How does a small helical protein grip the side of a β-sheet? This site, on an FHA domain-containing protein from Acidobacteriota, offered mostly strands, with greasy side chains lying among charged ones. A binder had to cover the former without stranding the latter away from water. All structures and changes in binding described here came from computation, and none from experiment.

Target sequence: MPVDTTEQSPLPSPRDTGKSEPLKLPVGRRLSLAVLDGPDAGMVYRIEKPRISIGRASADLTLNDTEASRLHAAIEVRDQLIMLNDLGSTNGTLIGGEKILGATEIGDKAEFQVGATTLMLIVTEDG

Starting minibinder: QSEAEYEREMRRREKFAKAFLAMMEEAARSGDADKVKEVLAQSDAFEAFLKNSGLSPEYLDRFRELKKKLQ

Co-folded model of the target and the binder:
Amino acid sequence: MPVDTTEQSPLPSPRDTGKSEPLKLPVGRRLSLAVLDGPDAGMVYRIEKPRISIGRASADLTLNDTEASRLHAAIEVRDQLIMLNDLGSTNGTLIGGEKILGATEIGDKAEFQVGATTLMLIVTEDG
Amino acid sequence: QSEAEYEREMRRREKFAKAFLAMMEEAARSGDADKVKEVLAQSDAFEAFLKNSGLSPEYLDRFRELKKKLQ
Repeated sequence: MPVDTTEQSPLPSPRDTGKSEPLKLPVGRRLSLAVLDGPDAGMVYRIEKPRISIGRASADLTLNDTEASRLHAAIEVRDQLIMLNDLGSTNGTLIGGEKILGATEIGDKAEFQVGATTLMLIVTEDG
Repeated sequence: QSEAEYEREMRRREKFAKAFLAMMEEAARSGDADKVKEVLAQSDAFEAFLKNSGLSPEYLDRFRELKKKLQ
């Protein structure tokens, strides 16, 4: 009989759940996307749920950008961890002019490009 | 960071700041309740953008002046 009584499996540390952390907006912070350049320049979009899509059609942030794919990129938030990922777009999602290759952590004032649109993440502290 | 990339980043930031301030000026001028509501809803994000943006401090000063007019 395998006996689990000799094993006290430690509970997962908070680090062990990094990839599997639940989608959750950060406590004490607000997240927004500013459109710095492109057809929608001047727009500010508040991120009000922990996963949002960005694209030309049927996205949470819908762009008037014909060079963007319909569902182009997504932002996923796991408390203080903010990840940008490309959703198989035609033109890619760029940081610093280079296509991201997988889920990429971004922070306050990070800029990224979707189609002809340049966006910036803005983190606002509650306080 | 190359100087050219930094200059492009700063130009984009300045362009956005000017565009948002222009929307605030229009809201103040027109008194249009929907325009006022829209710009005020985003004003905390815009202030956070301006802080540590590398832009002239006059942008933050102008923002604060306009926000007082709209409140």

The binder met the target with two helices. Each candidate carried one or two swaps and was compared with the reference, the best design up to that point.

## Candidate 1: R13→M

In a word, the prediction for R13→M was worse, and by a wide margin. In helix 1, R13 had formed a salt bridge with target E111 and leaned on target M120. Methionine held neither, and a new hydrogen bond from binder N52 to the backbone of target K109 did not compensate. The position probably needed a polar group able to reach E111.

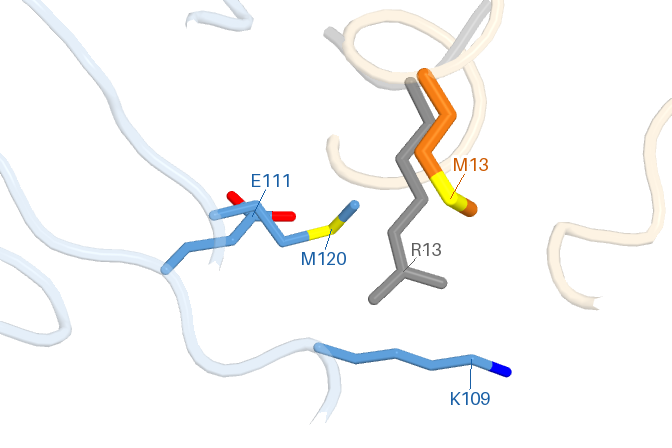
R13→M near target K109, E111 and M120, with the old side chain gray, the new one orange and target residues blue. Dashes in these pictures mark polar contacts in a single prediction; only those that persist from model to model count as bonds in the text.

## Candidate 2: F20→I/F49→H

F20→I/F49→H sent predicted binding far below the reference. F20, in helix 1, had covered target V44, while F49, in helix 2, had covered target M120 and I122. The candidate could not be placed on the target with confidence. Losing hydrophobic cover was a likely cause, but the two swaps could not be judged separately.

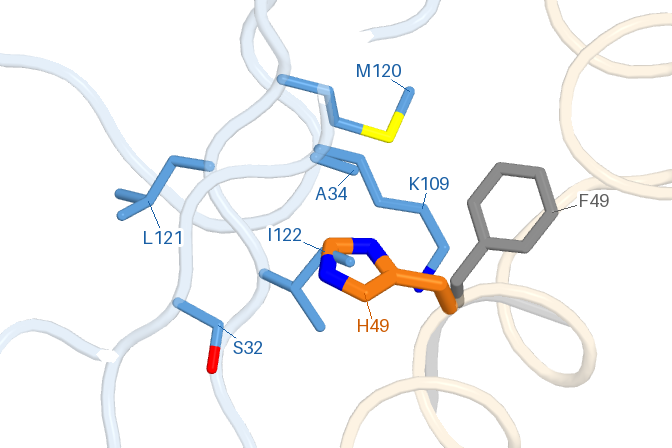
F49→H laid onto the earlier pose, near target S32, A34, M120 and I122.

## Candidate 3: F16→H

After F16→H, the modelled interface was plausibly much less stable. From helix 1, F16 had spread across target A34, L36, G42 and V44. With histidine, no reliable pose emerged. Its smaller, polar ring presumably suited this patch poorly, since burying ring nitrogens without partners is costly.

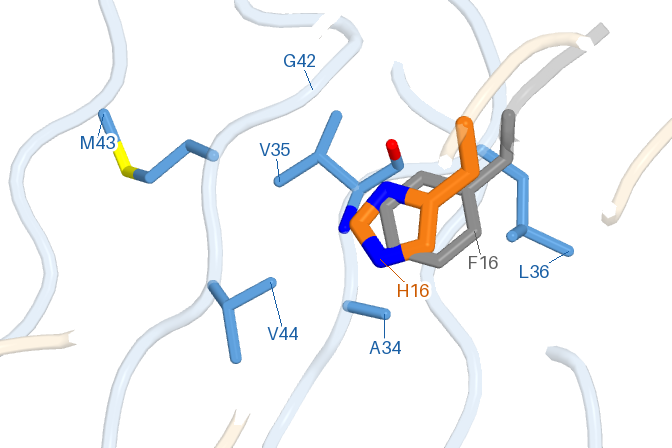
F16→H beside target A34, L36, G42 and V44.

## Candidate 4: M23→R

For M23→R, the model expected binding to rise. In helix 1, methionine had only grazed target G42, whereas arginine donated a hydrogen bond to its backbone. Binder Q42 also gained one to the backbone of target V44. These bonds to the strand apparently outweighed the packing lost between binder A48 and target T124, and between binder F49 and target I122. This candidate became the reference.

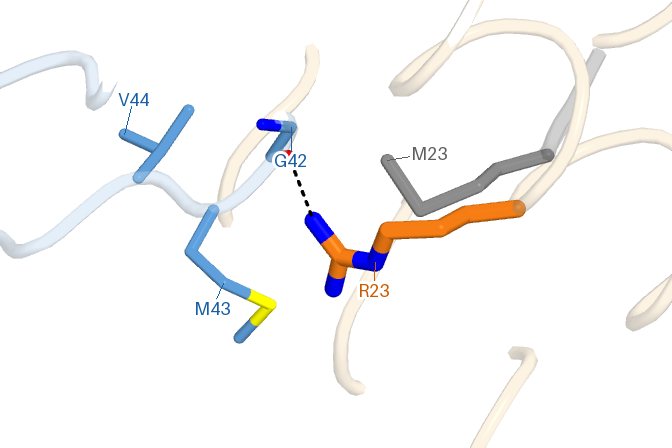
M23→R beside target G42, M43 and V44.

## Candidate 5: F16→Y

The computed call on F16→Y was binding greatly weakened relative to the reference. Tyrosine still lay on target A34, L36 and G42, and reached V35, but left V44. Binder R13 also came off target M120, although helix 2 gained contacts with target T124 and K109. The added hydroxyl may have been hard to accommodate on a nonpolar surface.

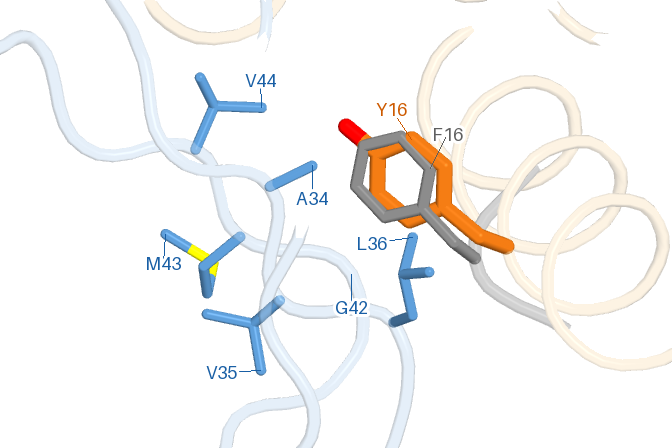
F16→Y among target A34, V35, L36 and V44.

## Candidate 6: E38→H

One word summed up the forecast for E38→H: worse. The glutamate, in helix 2, had no lasting contact with the target, and histidine merely brushed target M43. The contacts did not explain the decline.

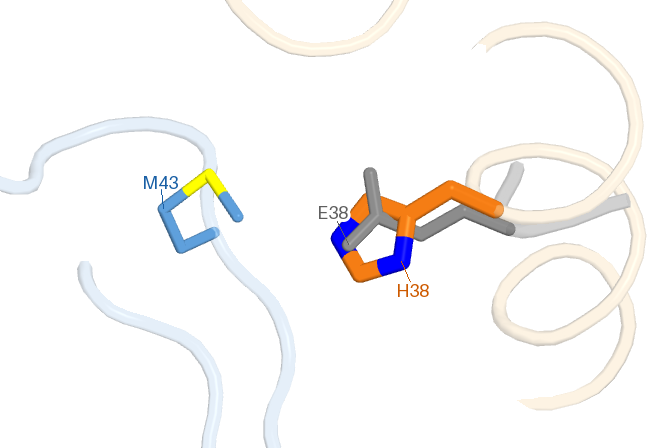
E38→H near target M43.

## Candidate 7: R13→Y/D44→Q

With R13→Y/D44→Q on the binder, predicted binding went up. Y13 replaced the salt bridge to target E111 with a hydrogen bond, kept target M120 and added L36. Tyrosine thus offered both a ring for the greasy residues and a polar tip for the acid.

In helix 2, Q44 gave up aspartate's salt bridge with target R30, instead packing against target T124 and hydrogen-bonding to it and to the E125 backbone. Binder K15, F16 and A45 picked up target A41, V35 and I122, respectively, while binder R12 left target L36. This comparison alone could not divide the credit. Both swaps entered the new reference.

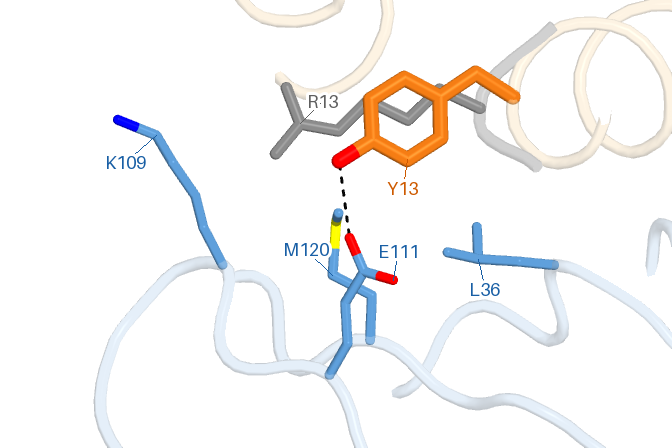
R13→Y among target L36, K109, E111 and M120.

## Candidate 8: A41→G/Q42→D

Following A41→G/Q42→D, the predicted interface was plausibly as stable as before. Binder position 41, in helix 2, went from skimming target R30 to skimming target R46. Next door, D42 stayed against target V44 but lost glutamine's hydrogen bond to its backbone, and binder Q44 settled against target R30. The lost bond seemed dispensable. The reference stood.

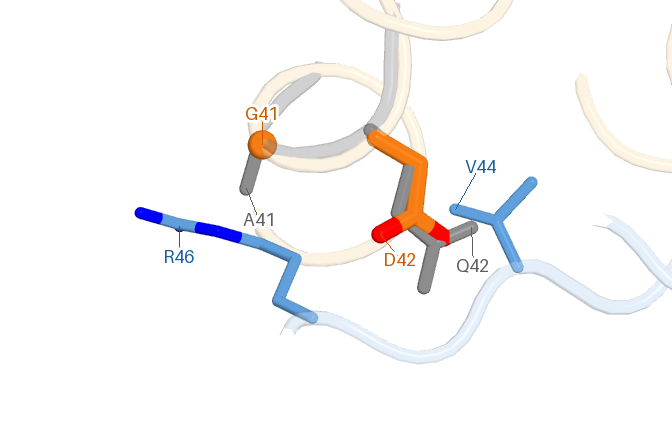
A41→G/Q42→D near target V44 and R46.

## Candidate 9: Q44→D

The model expected binding to hold with Q44→D. Restoring the original aspartate traded the contacts with target T124 and E125 for the old salt bridge to target R30, and binder E9 again sat near the like-charged target E111. Either polar arrangement appeared to serve. Because this candidate kept Y13, it pointed to R13→Y as the main source of the gain in candidate 7. The reference retained Q44.

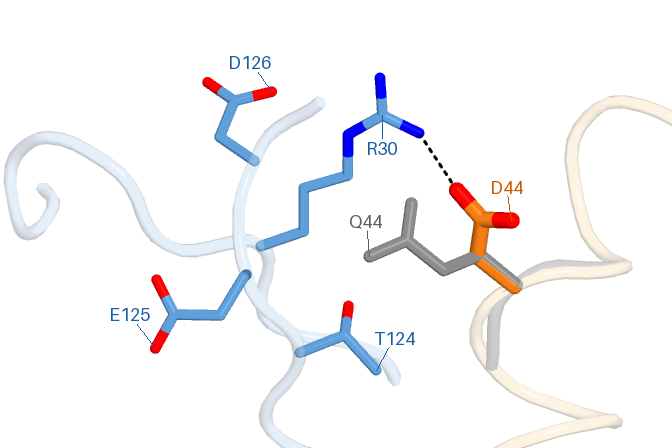
Q44→D near target R30, T124 and E125.

## Candidate 10: Q42→D

For Q42→D alone, the call was predicted binding essentially unchanged. Aspartate again touched target V44 without the backbone hydrogen bond, and this time formed a salt bridge with target R46. That arginine also paired with binder E38 and rested on binder A41. Salt bridges often yield little once the cost of shedding water is paid, which may be why these brought no net benefit.

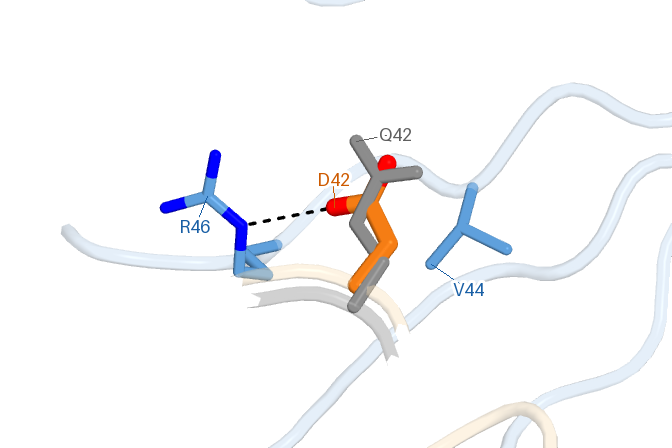
Q42→D beside target V44 and R46.

## Candidate 11: A41→G

Neutral was the word for the prediction on A41→G. Alanine and glycine alike made only glancing contact with target R30, so removing the methyl group took little from the interface. Glycine generally destabilizes helices, but no penalty showed here. The reference kept alanine.

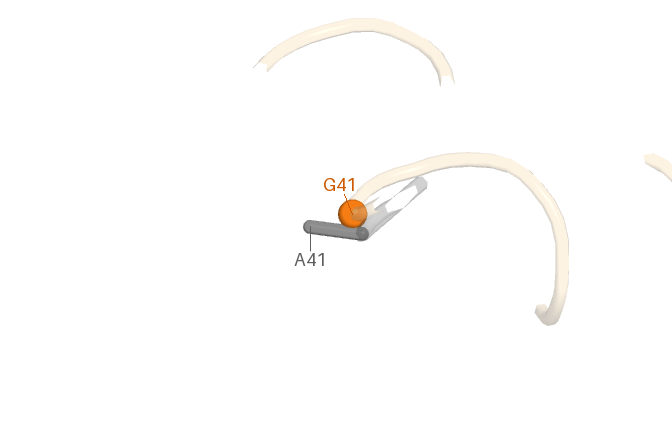
A41→G, with no target residue close enough to be drawn.

## Candidate 12: F20→D

F20→D brought computed binding down sharply against the reference. The phenyl ring had rested on target V44, whereas aspartate scarcely reached V44 or G42. A short, charged side chain was probably a poor cover for valine. Unlike candidate 2, this swap showed that position 20 mattered in its own right.

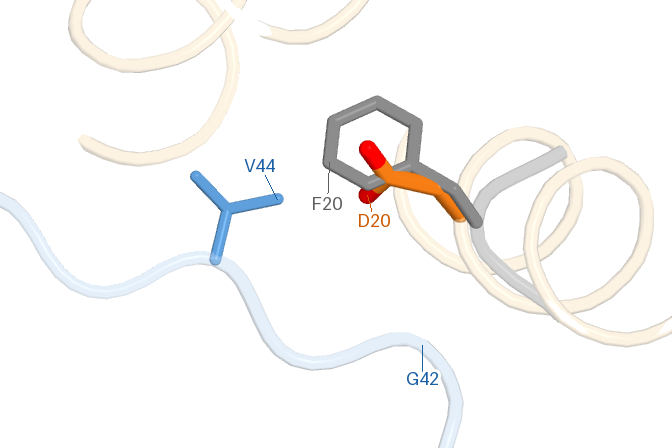
F20→D near target G42 and V44.

## Candidate 13: N52→D

With N52→D, the modelled interface looked about as stable as that of the reference. In helix 2, asparagine had lain against target K109. Aspartate kept that contact and added a salt bridge, but also approached the negative charge of target D108. Attraction and repulsion may have cancelled, and the swap was not kept.

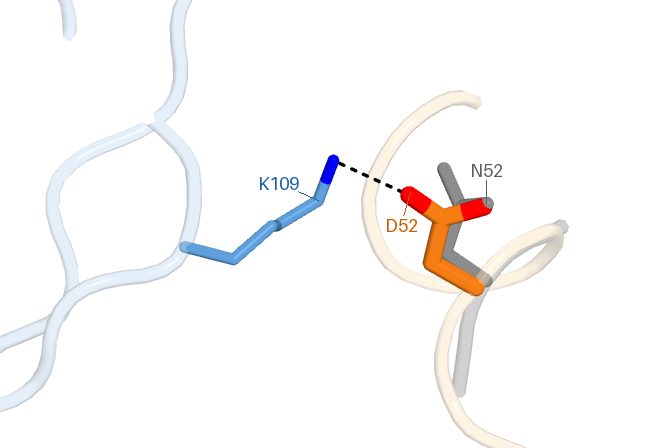
N52→D beside target K109.

## Candidate 14: F16→V/F49→V

For F16→V/F49→V, binding was expected to fall. V16 retained only target A34 from the broad patch under F16, and V49 touched target I122 instead of M120. The binder shifted: its R8 paired with target E111, its E9 met target K109, and its R12 moved from target D37 and T118 to L36, which binder Y13 lost. Valine was hydrophobic but seemingly too small, though the loss could not be pinned on either swap.

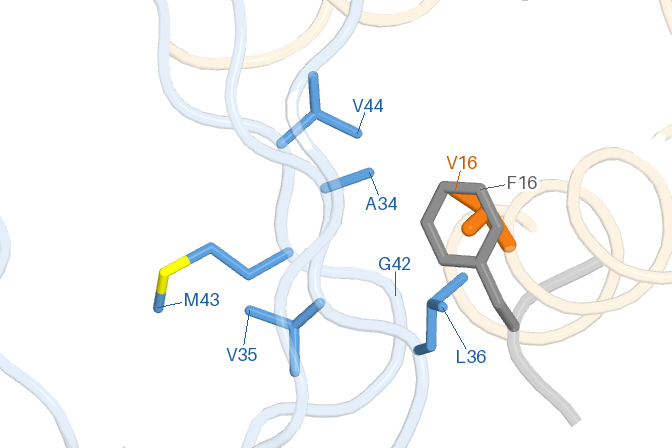
F16→V near target A34, V35, L36 and V44.

## Candidate 15: K15→H

The prediction for K15→H was binding unchanged from the reference. In helix 1, lysine had formed a salt bridge with target D37 and touched target A41 in the adjoining loop. Histidine packed against both without the bridge, suggesting that contact was enough here and the charge optional. The reference kept lysine.

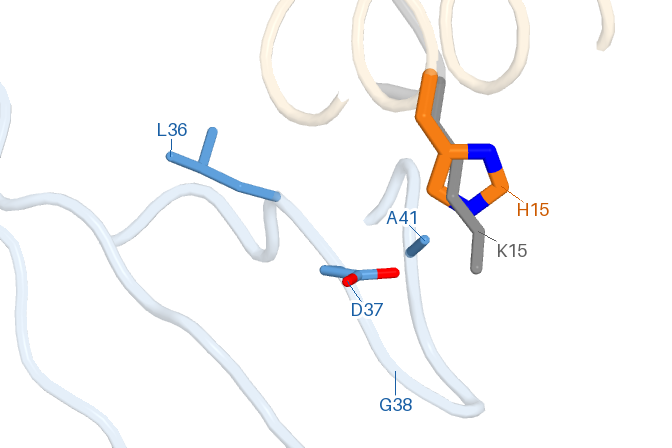
K15→H near target D37, G38 and A41.

## Candidate 16: K15→P/N52→T

Put in a word, K15→P/N52→T was predicted to be worse. T52 still rested on target K109, but P15 kept no stable contact, and binder R12 lost its packing on target D37 and T118. Proline lacks the backbone NH that a helix needs and may have distorted helix 1. It was the likelier cause, although neither swap was tried alone.

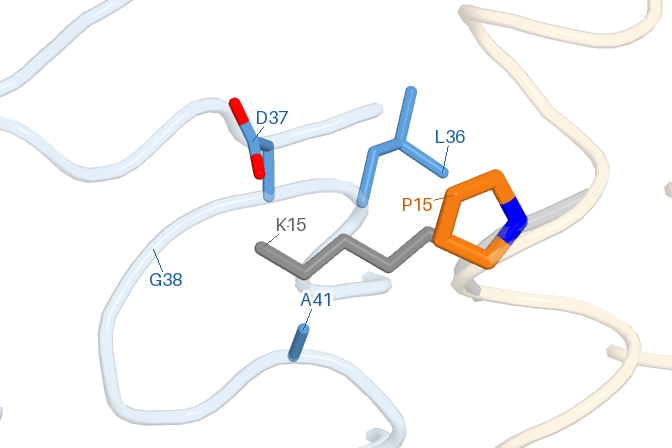
K15→P near target L36, D37 and A41.

## Candidate 17: F16→Y/Q44→M

F16→Y/Q44→M left predicted binding far lower than the reference. Y16 touched the same target residues as phenylalanine, although binder K15 lost target A41. M44 lay against target R30 and T124 without glutamine's hydrogen bonds. Methionine may have contributed, but tyrosine alone had already been costly in candidate 5. Touching the same neighbors evidently did not guarantee an equally good fit.

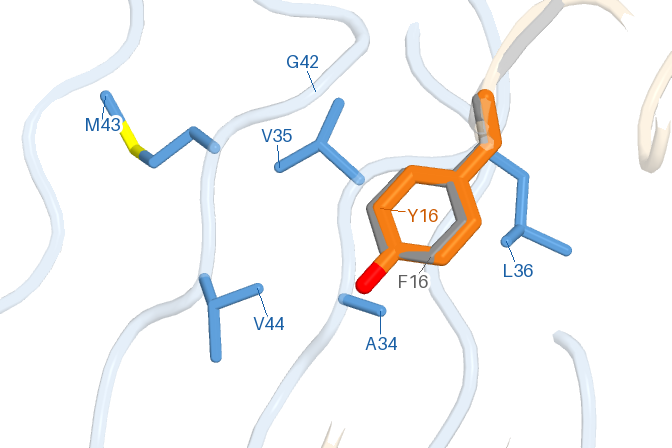
F16→Y among target A34, V35, L36, G42 and V44.

## Candidate 18: F16→K/N52→Q

After F16→K/N52→Q, the computed interface was plausibly far less stable. No dependable pose remained, so neither the patch under F16 nor the contact between binder N52 and target K109 could be followed. Asparagine to glutamine is a mild change, while lysine brought a charge to a nonpolar site. Position 16 was therefore the stronger suspect, though unproven here.

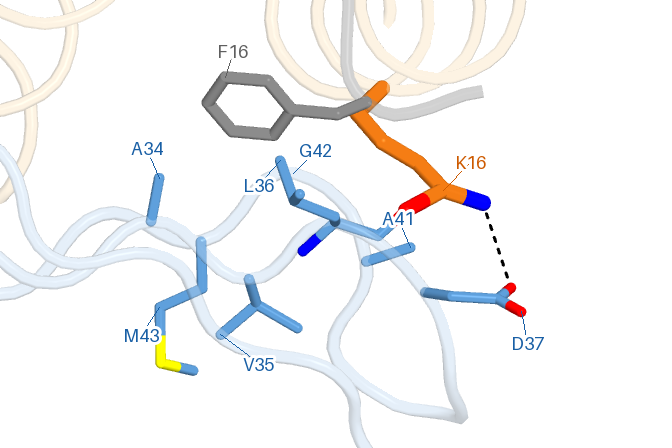
F16→K near target A34, L36, D37 and G42.

## What the target wanted

The best design overall was candidate 7, carrying R13→Y/M23→R/D44→Q. Its predicted binding was far better than that of the start, and its interface was modelled with confidence.

Final sequence: QSEAEYEREMRRYEKFAKAFLARMEEAARSGDADKVKEVLAQSQAFEAFLKNSGLSPEYLDRFRELKKKLQ

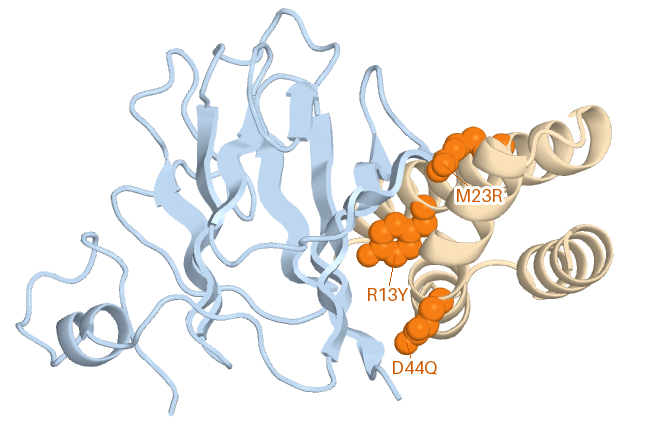
The final complex, with the target pale blue, the binder pale orange and side chains that differ from the start as orange spheres.

The predictions favored a hydrophobic center supplied by helix 1: binder F16 over target A34, V35, L36, G42 and V44, with binder F20 also covering V44. Every candidate that replaced either ring lost ground. In helix 2, F49 covered target M120, though it was never changed alone.

Around that center, they favored long side chains with polar tips. Tyrosine at binder position 13 joined packing on target L36 and M120 to a hydrogen bond with E111, and arginine at 23 reached the backbone of target G42. Binder R12, paired with target E111, was never varied.

Binder positions 15, 41, 42, 44 and 52 each tolerated a substitute, and new salt bridges there brought no predicted gain. The predictions argued against methionine at 13, histidine at 38 and probably proline at 15, and most consistently against putting smaller, polar or charged side chains in place of the central phenylalanines, even one as similar as tyrosine at 16.